User: A lone phenylalanine sits among the strands of this site on the carboxypeptidase regulatory-like domain-containing protein from Curvibacter. How does my minibinder meet that surface?

Target: MWGVLWLAGCGGLSLANASDLPAVRQQGGIEYLSGGIGLEESTAIDTESRKWPLTLLFSAKRWQRSVYTADAKVSLRDGHGKLLLQMQADGPFLLLRLAPGTYAVEATLNGKPLQQRIVLKKGEPARVVFVWPEAPTDEPAQD

Starting binder: SPVFDILYRALVSIARNGDPDNNGLPDAEEFREEIRDAEDEDLEEAEHFLRMLLEFFPNNPQIVEKLQSYLDVVREERRRQEEERRRREEEEQ

Computed backbone of the complex, before any changes:
């Protein structure tokens, strides 16, 4: 039996759960979770990812000293090319709850698409990294 | 920061070839020199990132060996900086 969480109390809150996890969302019957901005959220998501069949990590060189990227546009298709999900990542992680099967993922960052074919097998969580080379002159001046 | 530049280059080499070994990547000693005196905040984030990458590539011994060597160096530099901080505090008493 899962434990009951106490979210509010008299004068003190003792929250010891994964309060750093972003909400699970759903599109077309597919559950997903995206985030991982900051050390605490990224750690919580990494731990949670062990319960999910597919974890995607998005990485690019950033002038801000981070190798994570937060804004990849993602398209997920099944083995027949049918679009199943389209969303923009909320951080470097995207967790996807999918049935076993073959999938194609296209992730686009700064107009540069990367594609990977992924085969999910029952009981074998998959982890996939997308890596973009940094475009040397694409960072505009900030006003 | 040099630490993230090097980690990113390692990632690109791994993603392109599955082989982290060569072509401009520093060995452990060169990496140690490159990250000397990096800010602890950068080293902490690098340590976290390296541990996560090791989970992403658990079944490739060449990748694991390279990433583990970088993780060890980051941990050594963090320990060195902490020991220096403690020594400085004791002298101020």
């Amino acid at each position: 039996m899962w434990g009951v969480l106490w979210l509010a109390g008299c004068g003190g809150l003792s929250l010891a759960n994964a309060s750093d996890l972003p909400a699970v969302r759903q599109q077309g019957g597919i559950e997903y979770l995206s985030g991982g901005i900051g050390l605490e959220e990224s750690t919580a998501i990494d731990t949670e990812s062990r319960k999910w069949p597919l974890t995607l990590l998005f990485s690019a060189k950033r002038w801000q000293r981070s190798v994570y990227t937060a804004d990849a546009k993602v398209s997920l298709r099944d083995g027949h090319g049918k679009l199943l999900l389209q969303m923009q990542a909320d951080g470097p992680f995207l967790l996807l709850r999918l049935a076993p099967g073959t999938y194609a993922v296209e992730a686009t960052l700064n107009g540069k698409p990367l594609q990977q074919r992924i085969v999910l097998k029952k009981g074998e969580p998959a982890r996939v990294v997308f890596v973009w080379p940094e475009a040397p002159t694409d960072e505009p001046a900030q006003d | 920061s040099p630490v993230f530049d090097i980690l990113y280059r390692a990632l690109v080499s791994i993603a392109r070839n599955g082989d982290p070994d060569n072509n401009g990547l520093p060995d452990a000693e060169e990496f140690r020199e490159e990250i000397r005196d990096a800010e602890d905040e950068d080293l902490e984030e690098a340590e976290h990132f390296l541990r996560m990458l090791l989970e992403f590539f658990p079944n490739n011994p060449q990748i694991v060996e390279k990433l583990q060597s970088y993780l060890d160096v980051v941990r050594e530099e963090r320990r060195r900086q902490e020991e220096e901080r403690r020594r400085r505090e004791e002298e101020e008493q």

Reply: Binder helix 3 lies across that residue, target Phe93, and the neighbouring strands and helix, while binder helix 1 reaches the target's Lys61 and Pro133. Every structure and verdict on binding here comes from computation, with no experimental measurement behind it. Each variant is compared with the reference, meaning the best design so far.

User: What does E55R do in helix 3?

Reply: Binder Glu55 forms salt bridges with target Arg50 and Arg127, while sitting near the like-charged Asp46. The variant is inferior by the score and has no reliable pose. Repulsion between the new arginine and the target's arginines is a likely cause.

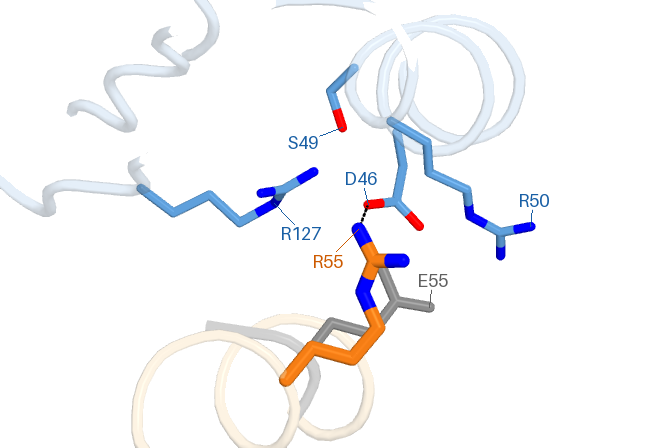
E55R near target Asp46, Arg50 and Arg127, with the old side chain gray, the new one orange and target residues blue. Only one of the repeated predictions is pictured each time, with dashes for its possible hydrogen bonds; some don't hold up in repeat predictions, and the text doesn't count them.

User: And L53K, on the same helix?

Reply: Binder Leu53 only grazes target Leu57. By the score, lysine is inferior, and the binder's placement becomes uncertain. A charge probably suits this nonpolar strand surface poorly.

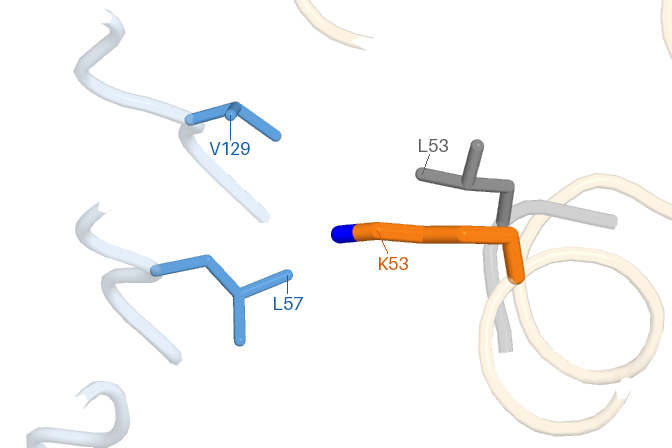
L53K beside target Leu57 and Val129.

User: What about its neighbour, M52V?

Reply: Binder Met52 rests against target Asp46, Tyr68 and Phe93. This variant is superior by the score and becomes the reference. Valine keeps Asp46 and Phe93 but gives up Tyr68, and binder Phe4 loses target Val67. A compact, less flexible side chain may fit this spot more easily.

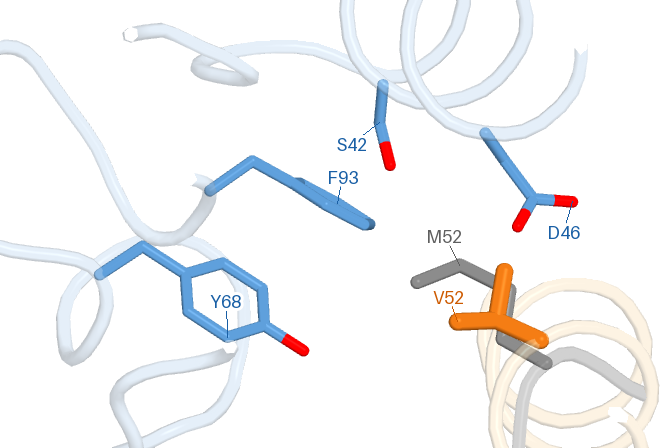
M52V with target Asp46, Tyr68 and Phe93.

User: How does Y8L fare in helix 1?

Reply: Binder Tyr8 lies against target Ala60, Lys61 and Pro133 and hydrogen-bonds to the backbone of Trp132. Leucine proves inferior by the score, with no dependable pose. Its side chain has neither a flat ring nor a hydrogen-bonding group, and either loss could matter.

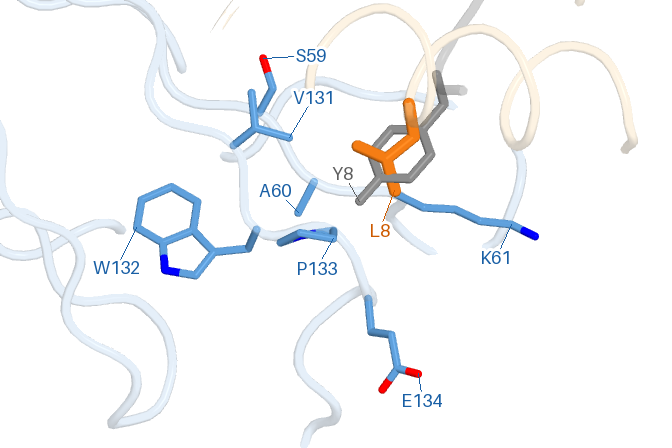
Y8L among target Ala60, Lys61, Trp132 and Pro133.

User: What happens with L7D?

Reply: Binder Leu7, also in helix 1, makes no lasting contact with the target. The variant is far inferior by the score and cannot be placed with confidence. Contacts do not explain this, though aspartate might destabilize the binder's own helix or core.

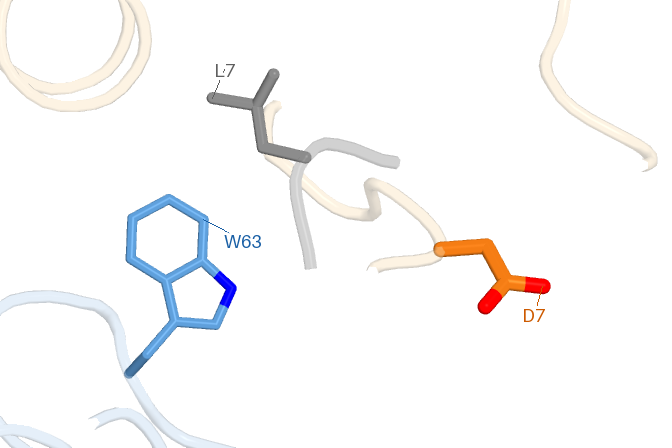
L7D near target Trp63, overlaid on the earlier design's pose.

User: And E55S?

Reply: Binder Glu55 still pairs with target Arg50 and Arg127, close to Asp46. Serine is superior by the score, so it joins Val52 in the reference. It hydrogen-bonds to target Arg127 through both side chain and backbone, and binder Asp42 gains a salt bridge to target Arg65. A small neutral residue plausibly suits this patch of mixed charges, where either sign meets some repulsion.

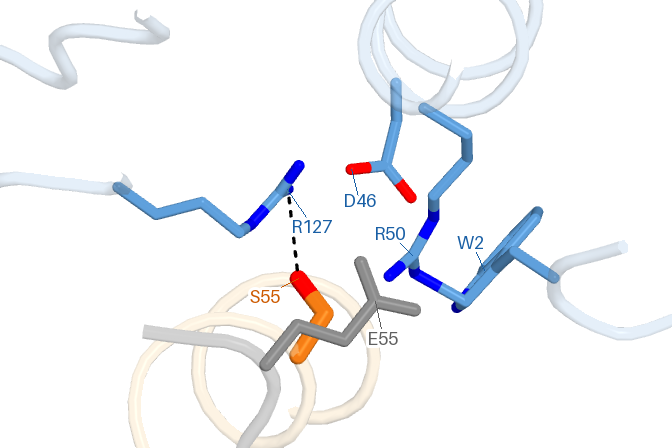
E55S with target Asp46, Arg50 and Arg127.

User: What if Y8A, F49N, V52F and F56E come together?

Reply: Binder Tyr8 engages target Ala60, Lys61, Trp132 and Pro133. In helix 3, Phe49 brushes target Ser59, Val52 meets target Asp46 and Phe93, and Phe56 covers target Thr55, Leu57, Phe93 and Arg127 through Val129. The combination is far inferior by the score and yields no trustworthy pose. Removing three rings while enlarging position 52 probably disrupts packing, but no single substitution can be blamed.

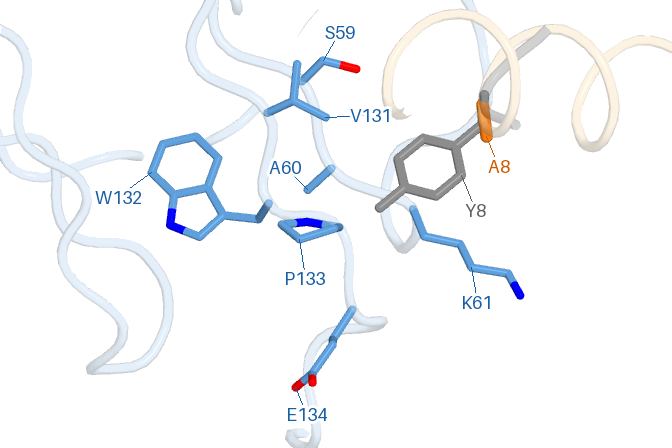
Y8A near target Ala60, Lys61 and Pro133, with the variant overlaid on the earlier design's pose.

User: How about Y8M, E44A, H48K and L53I as a set?

Reply: Binder Tyr8 has those same partners. Binder Glu44 and His48 touch Leu39 on the target's helix, where His48 also meets Thr43 and hydrogen-bonds to Ser42. Binder Leu53 skims target Leu57. By the score this set is far inferior, and its placement is unresolved. Lost hydrogen bonds at positions 8 and 48 may contribute, although the effects cannot be separated.

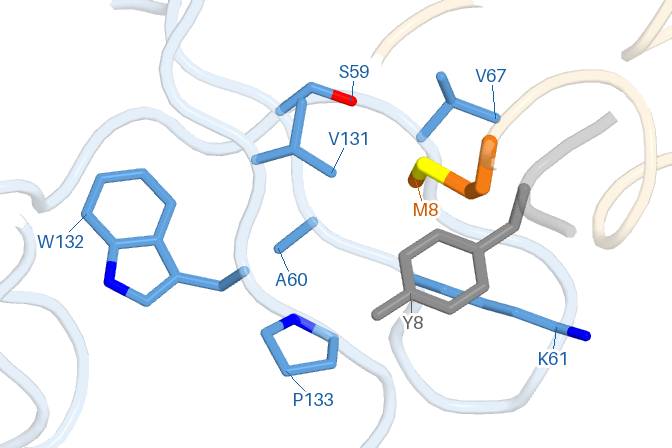
Y8M among target Ala60, Lys61, Trp132 and Pro133.

User: What does F56V do alone?

Reply: Binder Phe56 spans the target's strands, touching Thr55, Leu57, Phe93, Arg127, Val128 and Val129. Valine is far inferior by the score. It reaches only Arg127 and Val129, and binder Ser55 loses its backbone hydrogen bond to target Arg127. Some new packing by binder His48 and Ser55 apparently cannot replace the ring's broad coverage.

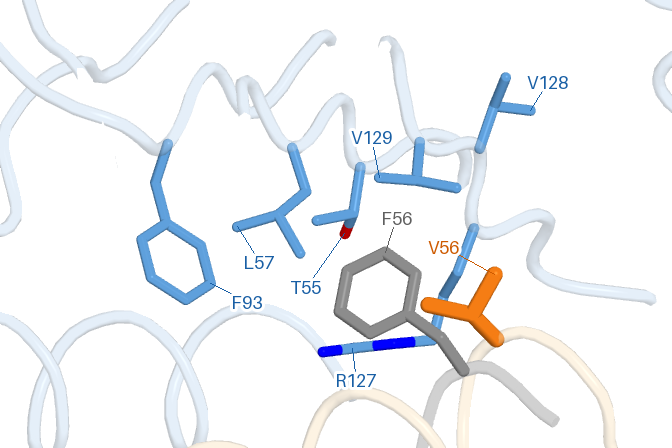
F56V over target Leu57, Phe93, Arg127 and Val129.

User: And E45H in helix 3?

Reply: Binder Glu45 makes a salt bridge with target Arg65. The histidine variant is superior by the score and is carried forward. His45 settles against target Leu39, while binder Glu39 takes up Arg65 and binder His48 gains a hydrogen bond to target Tyr68. The benefit may come from adding packing while Arg65 still has a partner.

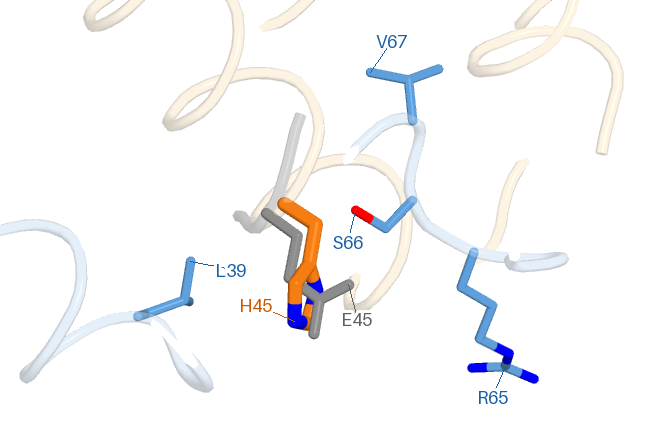
E45H with target Leu39 and Arg65.

User: What comes of V52A?

Reply: Binder Val52 sits against target Asp46 and Phe93. With alanine, the design is far inferior by the score, and no convincing pose emerges. A single methyl group is probably too small to fill the space.

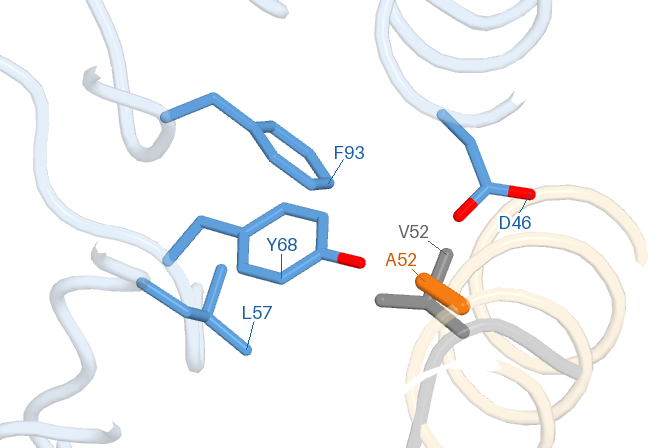
V52A facing target Asp46 and Phe93.

User: How does L53F compare?

Reply: Binder Leu53 has only marginal contact with target Leu57. The two designs are about level by the score, so leucine stays. Phenylalanine leans on target Leu57 and Val67, which suggests there is room for a larger nonpolar group but little reward for it.

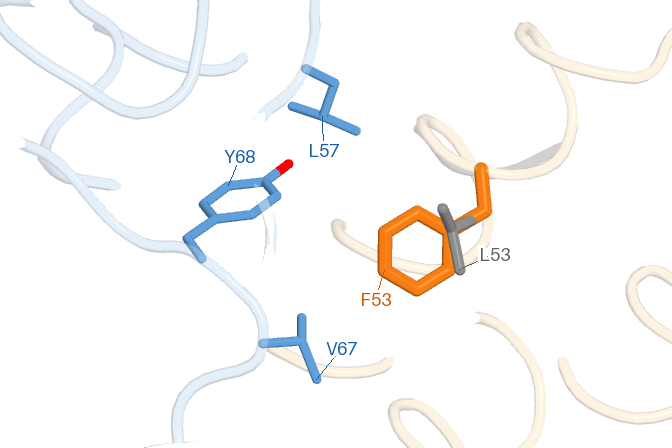
L53F beside target Leu57, Val67 and Tyr68.

User: What about F56E by itself?

Reply: In the current reference, binder Phe56 covers target Thr55, Leu57 and Arg127 through Val129. Glutamate is far inferior by the score, leaving the binder without a settled position. Any attraction to Arg127 is probably outweighed by losing the ring and putting a charge on nonpolar surface.

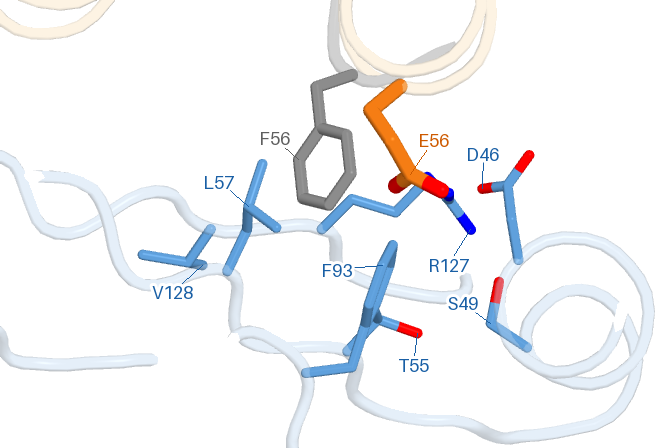
F56E near target Thr55, Leu57 and Arg127, overlaid on the earlier design's pose.

User: And V52Y?

Reply: Binder Val52 again starts against target Asp46 and Phe93. The variant comes out far inferior by the score, with no credible pose. Tyrosine is likely too bulky, so together with alanine it suggests a narrow size window.

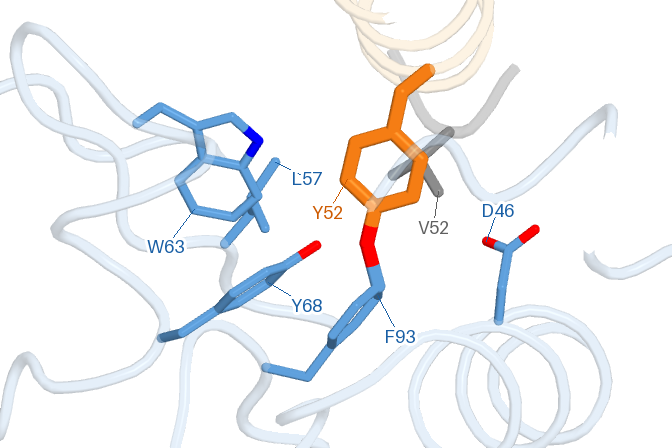
V52Y with target Asp46, Tyr68 and Phe93.

User: What does F56Y change?

Reply: Binder Phe56 has the same footing, from target Thr55 and Leu57 across to Val129. By the score, tyrosine is roughly equivalent, and the reference keeps phenylalanine. The new ring retains target Leu57 and Arg127 through Val129, though Thr55 and the backbone hydrogen bond from binder Ser55 drop away. An aromatic ring seems to be the main requirement.

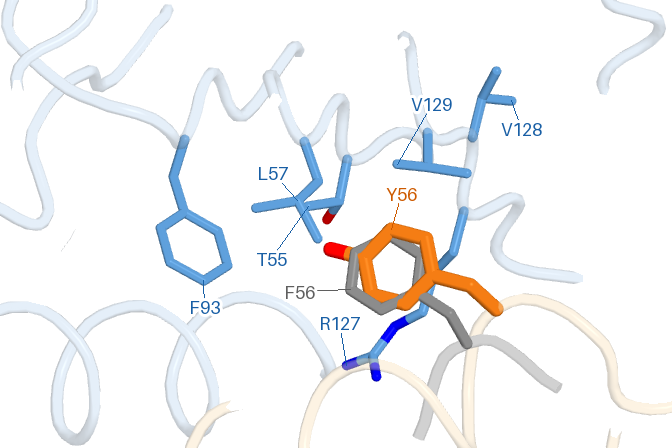
F56Y over target Thr55, Leu57, Arg127 and Val129.

User: How about D5W in helix 1?

Reply: Binder Asp5 forms a salt bridge with target Lys61. The result is essentially a tie by the score, so aspartate remains. Tryptophan lies along target Lys61, Asp138 and Glu139, perhaps trading the charge pair for packing of similar worth.

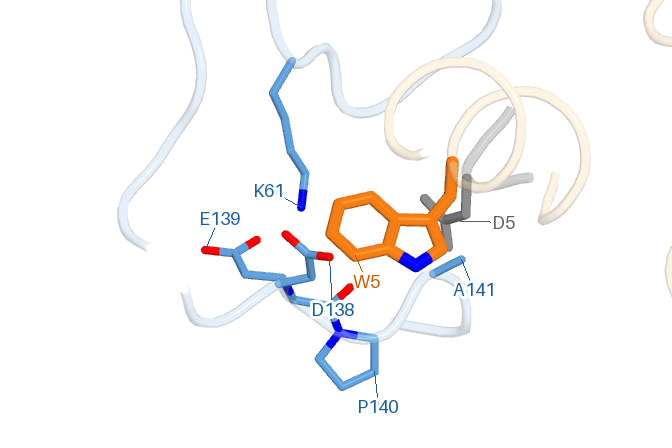
D5W near target Lys61, Asp138 and Glu139.

User: And F57Y, in the loop after helix 3?

Reply: Binder Phe57 touches target Val129. Tyrosine is superior by the score and enters the reference. It keeps that contact, while binder Arg16 gains packing and a hydrogen bond to the backbone of target Val131. Binder Ala15 loses Val131, and binder Glu39 loses target Arg65. The added hydroxyl shows no new partner, so the local contacts leave the gain unexplained.

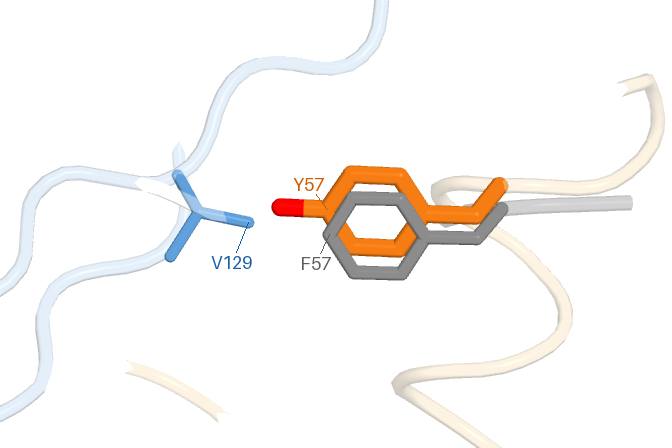
F57Y beside target Val129.

User: What do Y8H, R16E, D19Q and V52I do together?

Reply: Binder Tyr8 contacts target Ala60, Lys61, Val67, Val131 and Pro133, hydrogen-bonding to the backbone of Trp132 and Glu134. Binder Arg16 meets target Val131 and Pro133, the binder's loop residue Asp19 has no regular partner, and binder Val52 touches target Asp46 and Phe93.

This variant is superior by the score, and all four substitutions are kept. His8 retains target Ala60 and Lys61 and hydrogen-bonds to the backbone of Trp132 and Pro133, while Ile52 keeps valine's partners. Glu16 only brushes target Pro133, and Gln19 finds no steady contact. Binder Val12 and Ala15 regain target Pro133 and Val131, respectively. Histidine and isoleucine plausibly preserve the chemistry their positions need, but the gain cannot be assigned to any one substitution.

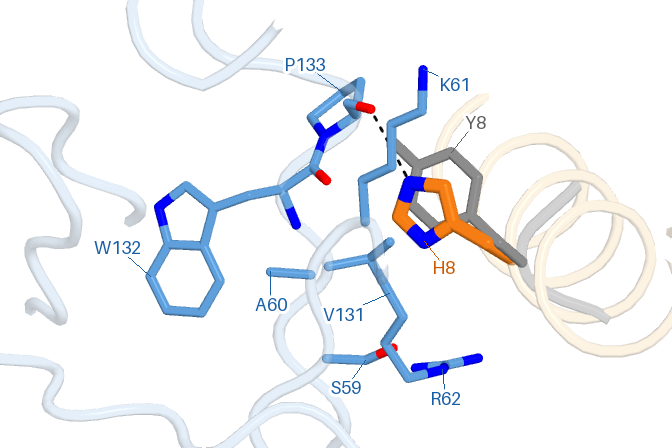
Y8H among target Ala60, Lys61, Trp132 and Pro133.

User: Which design is best overall?

Reply: That latest variant, which is far superior to the start by the score and has a confidently predicted interface. Relative to the start, it carries Y8H, R16E, D19Q, E45H, M52I, E55S and F57Y.

Final binder: SPVFDILHRALVSIAENGQPDNNGLPDAEEFREEIRDAEDEDLEHAEHFLRILLSFYPNNPQIVEKLQSYLDVVREERRRQEEERRRREEEEQ

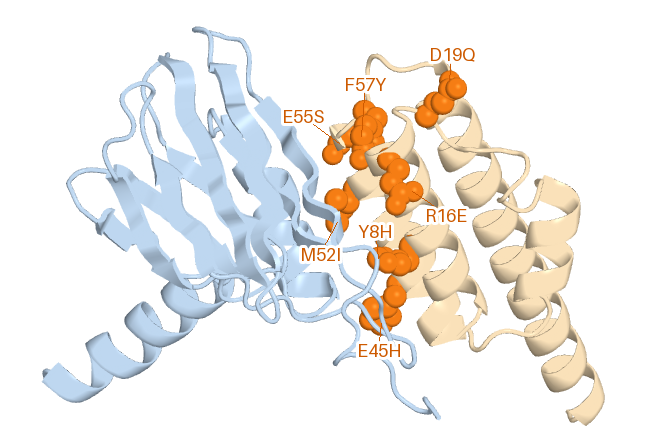
The whole final complex, with the target pale blue, the binder pale orange and side chains that differ from the start as orange spheres.

User: So what does this target want from a binder?

Reply: The predictions favor an aromatic ring at binder position 56, spread across the target's strands, and a medium-sized branched residue, valine or isoleucine, at 52 against target Phe93. Beside them, they favor a small neutral hydrogen-bonding residue at 55 for target Arg127, and tyrosine at 57 on target Val129. Histidine at 45 suits target Leu39, and binder His48 hydrogen-bonds to target Ser42, though it is never varied alone. On helix 1, position 8 appears to need a ring that can hydrogen-bond to the target backbone around Trp132, as tyrosine and histidine do.

The predictions disfavor valine or glutamate at 56, a tiny or aromatic side chain at 52, positive charge at 53 or 55, and leucine at 8. They also disfavor aspartate in place of binder Leu7, even though that leucine has no steady contact with the target. Larger rings at 5 and 53 add contacts without improving predicted binding.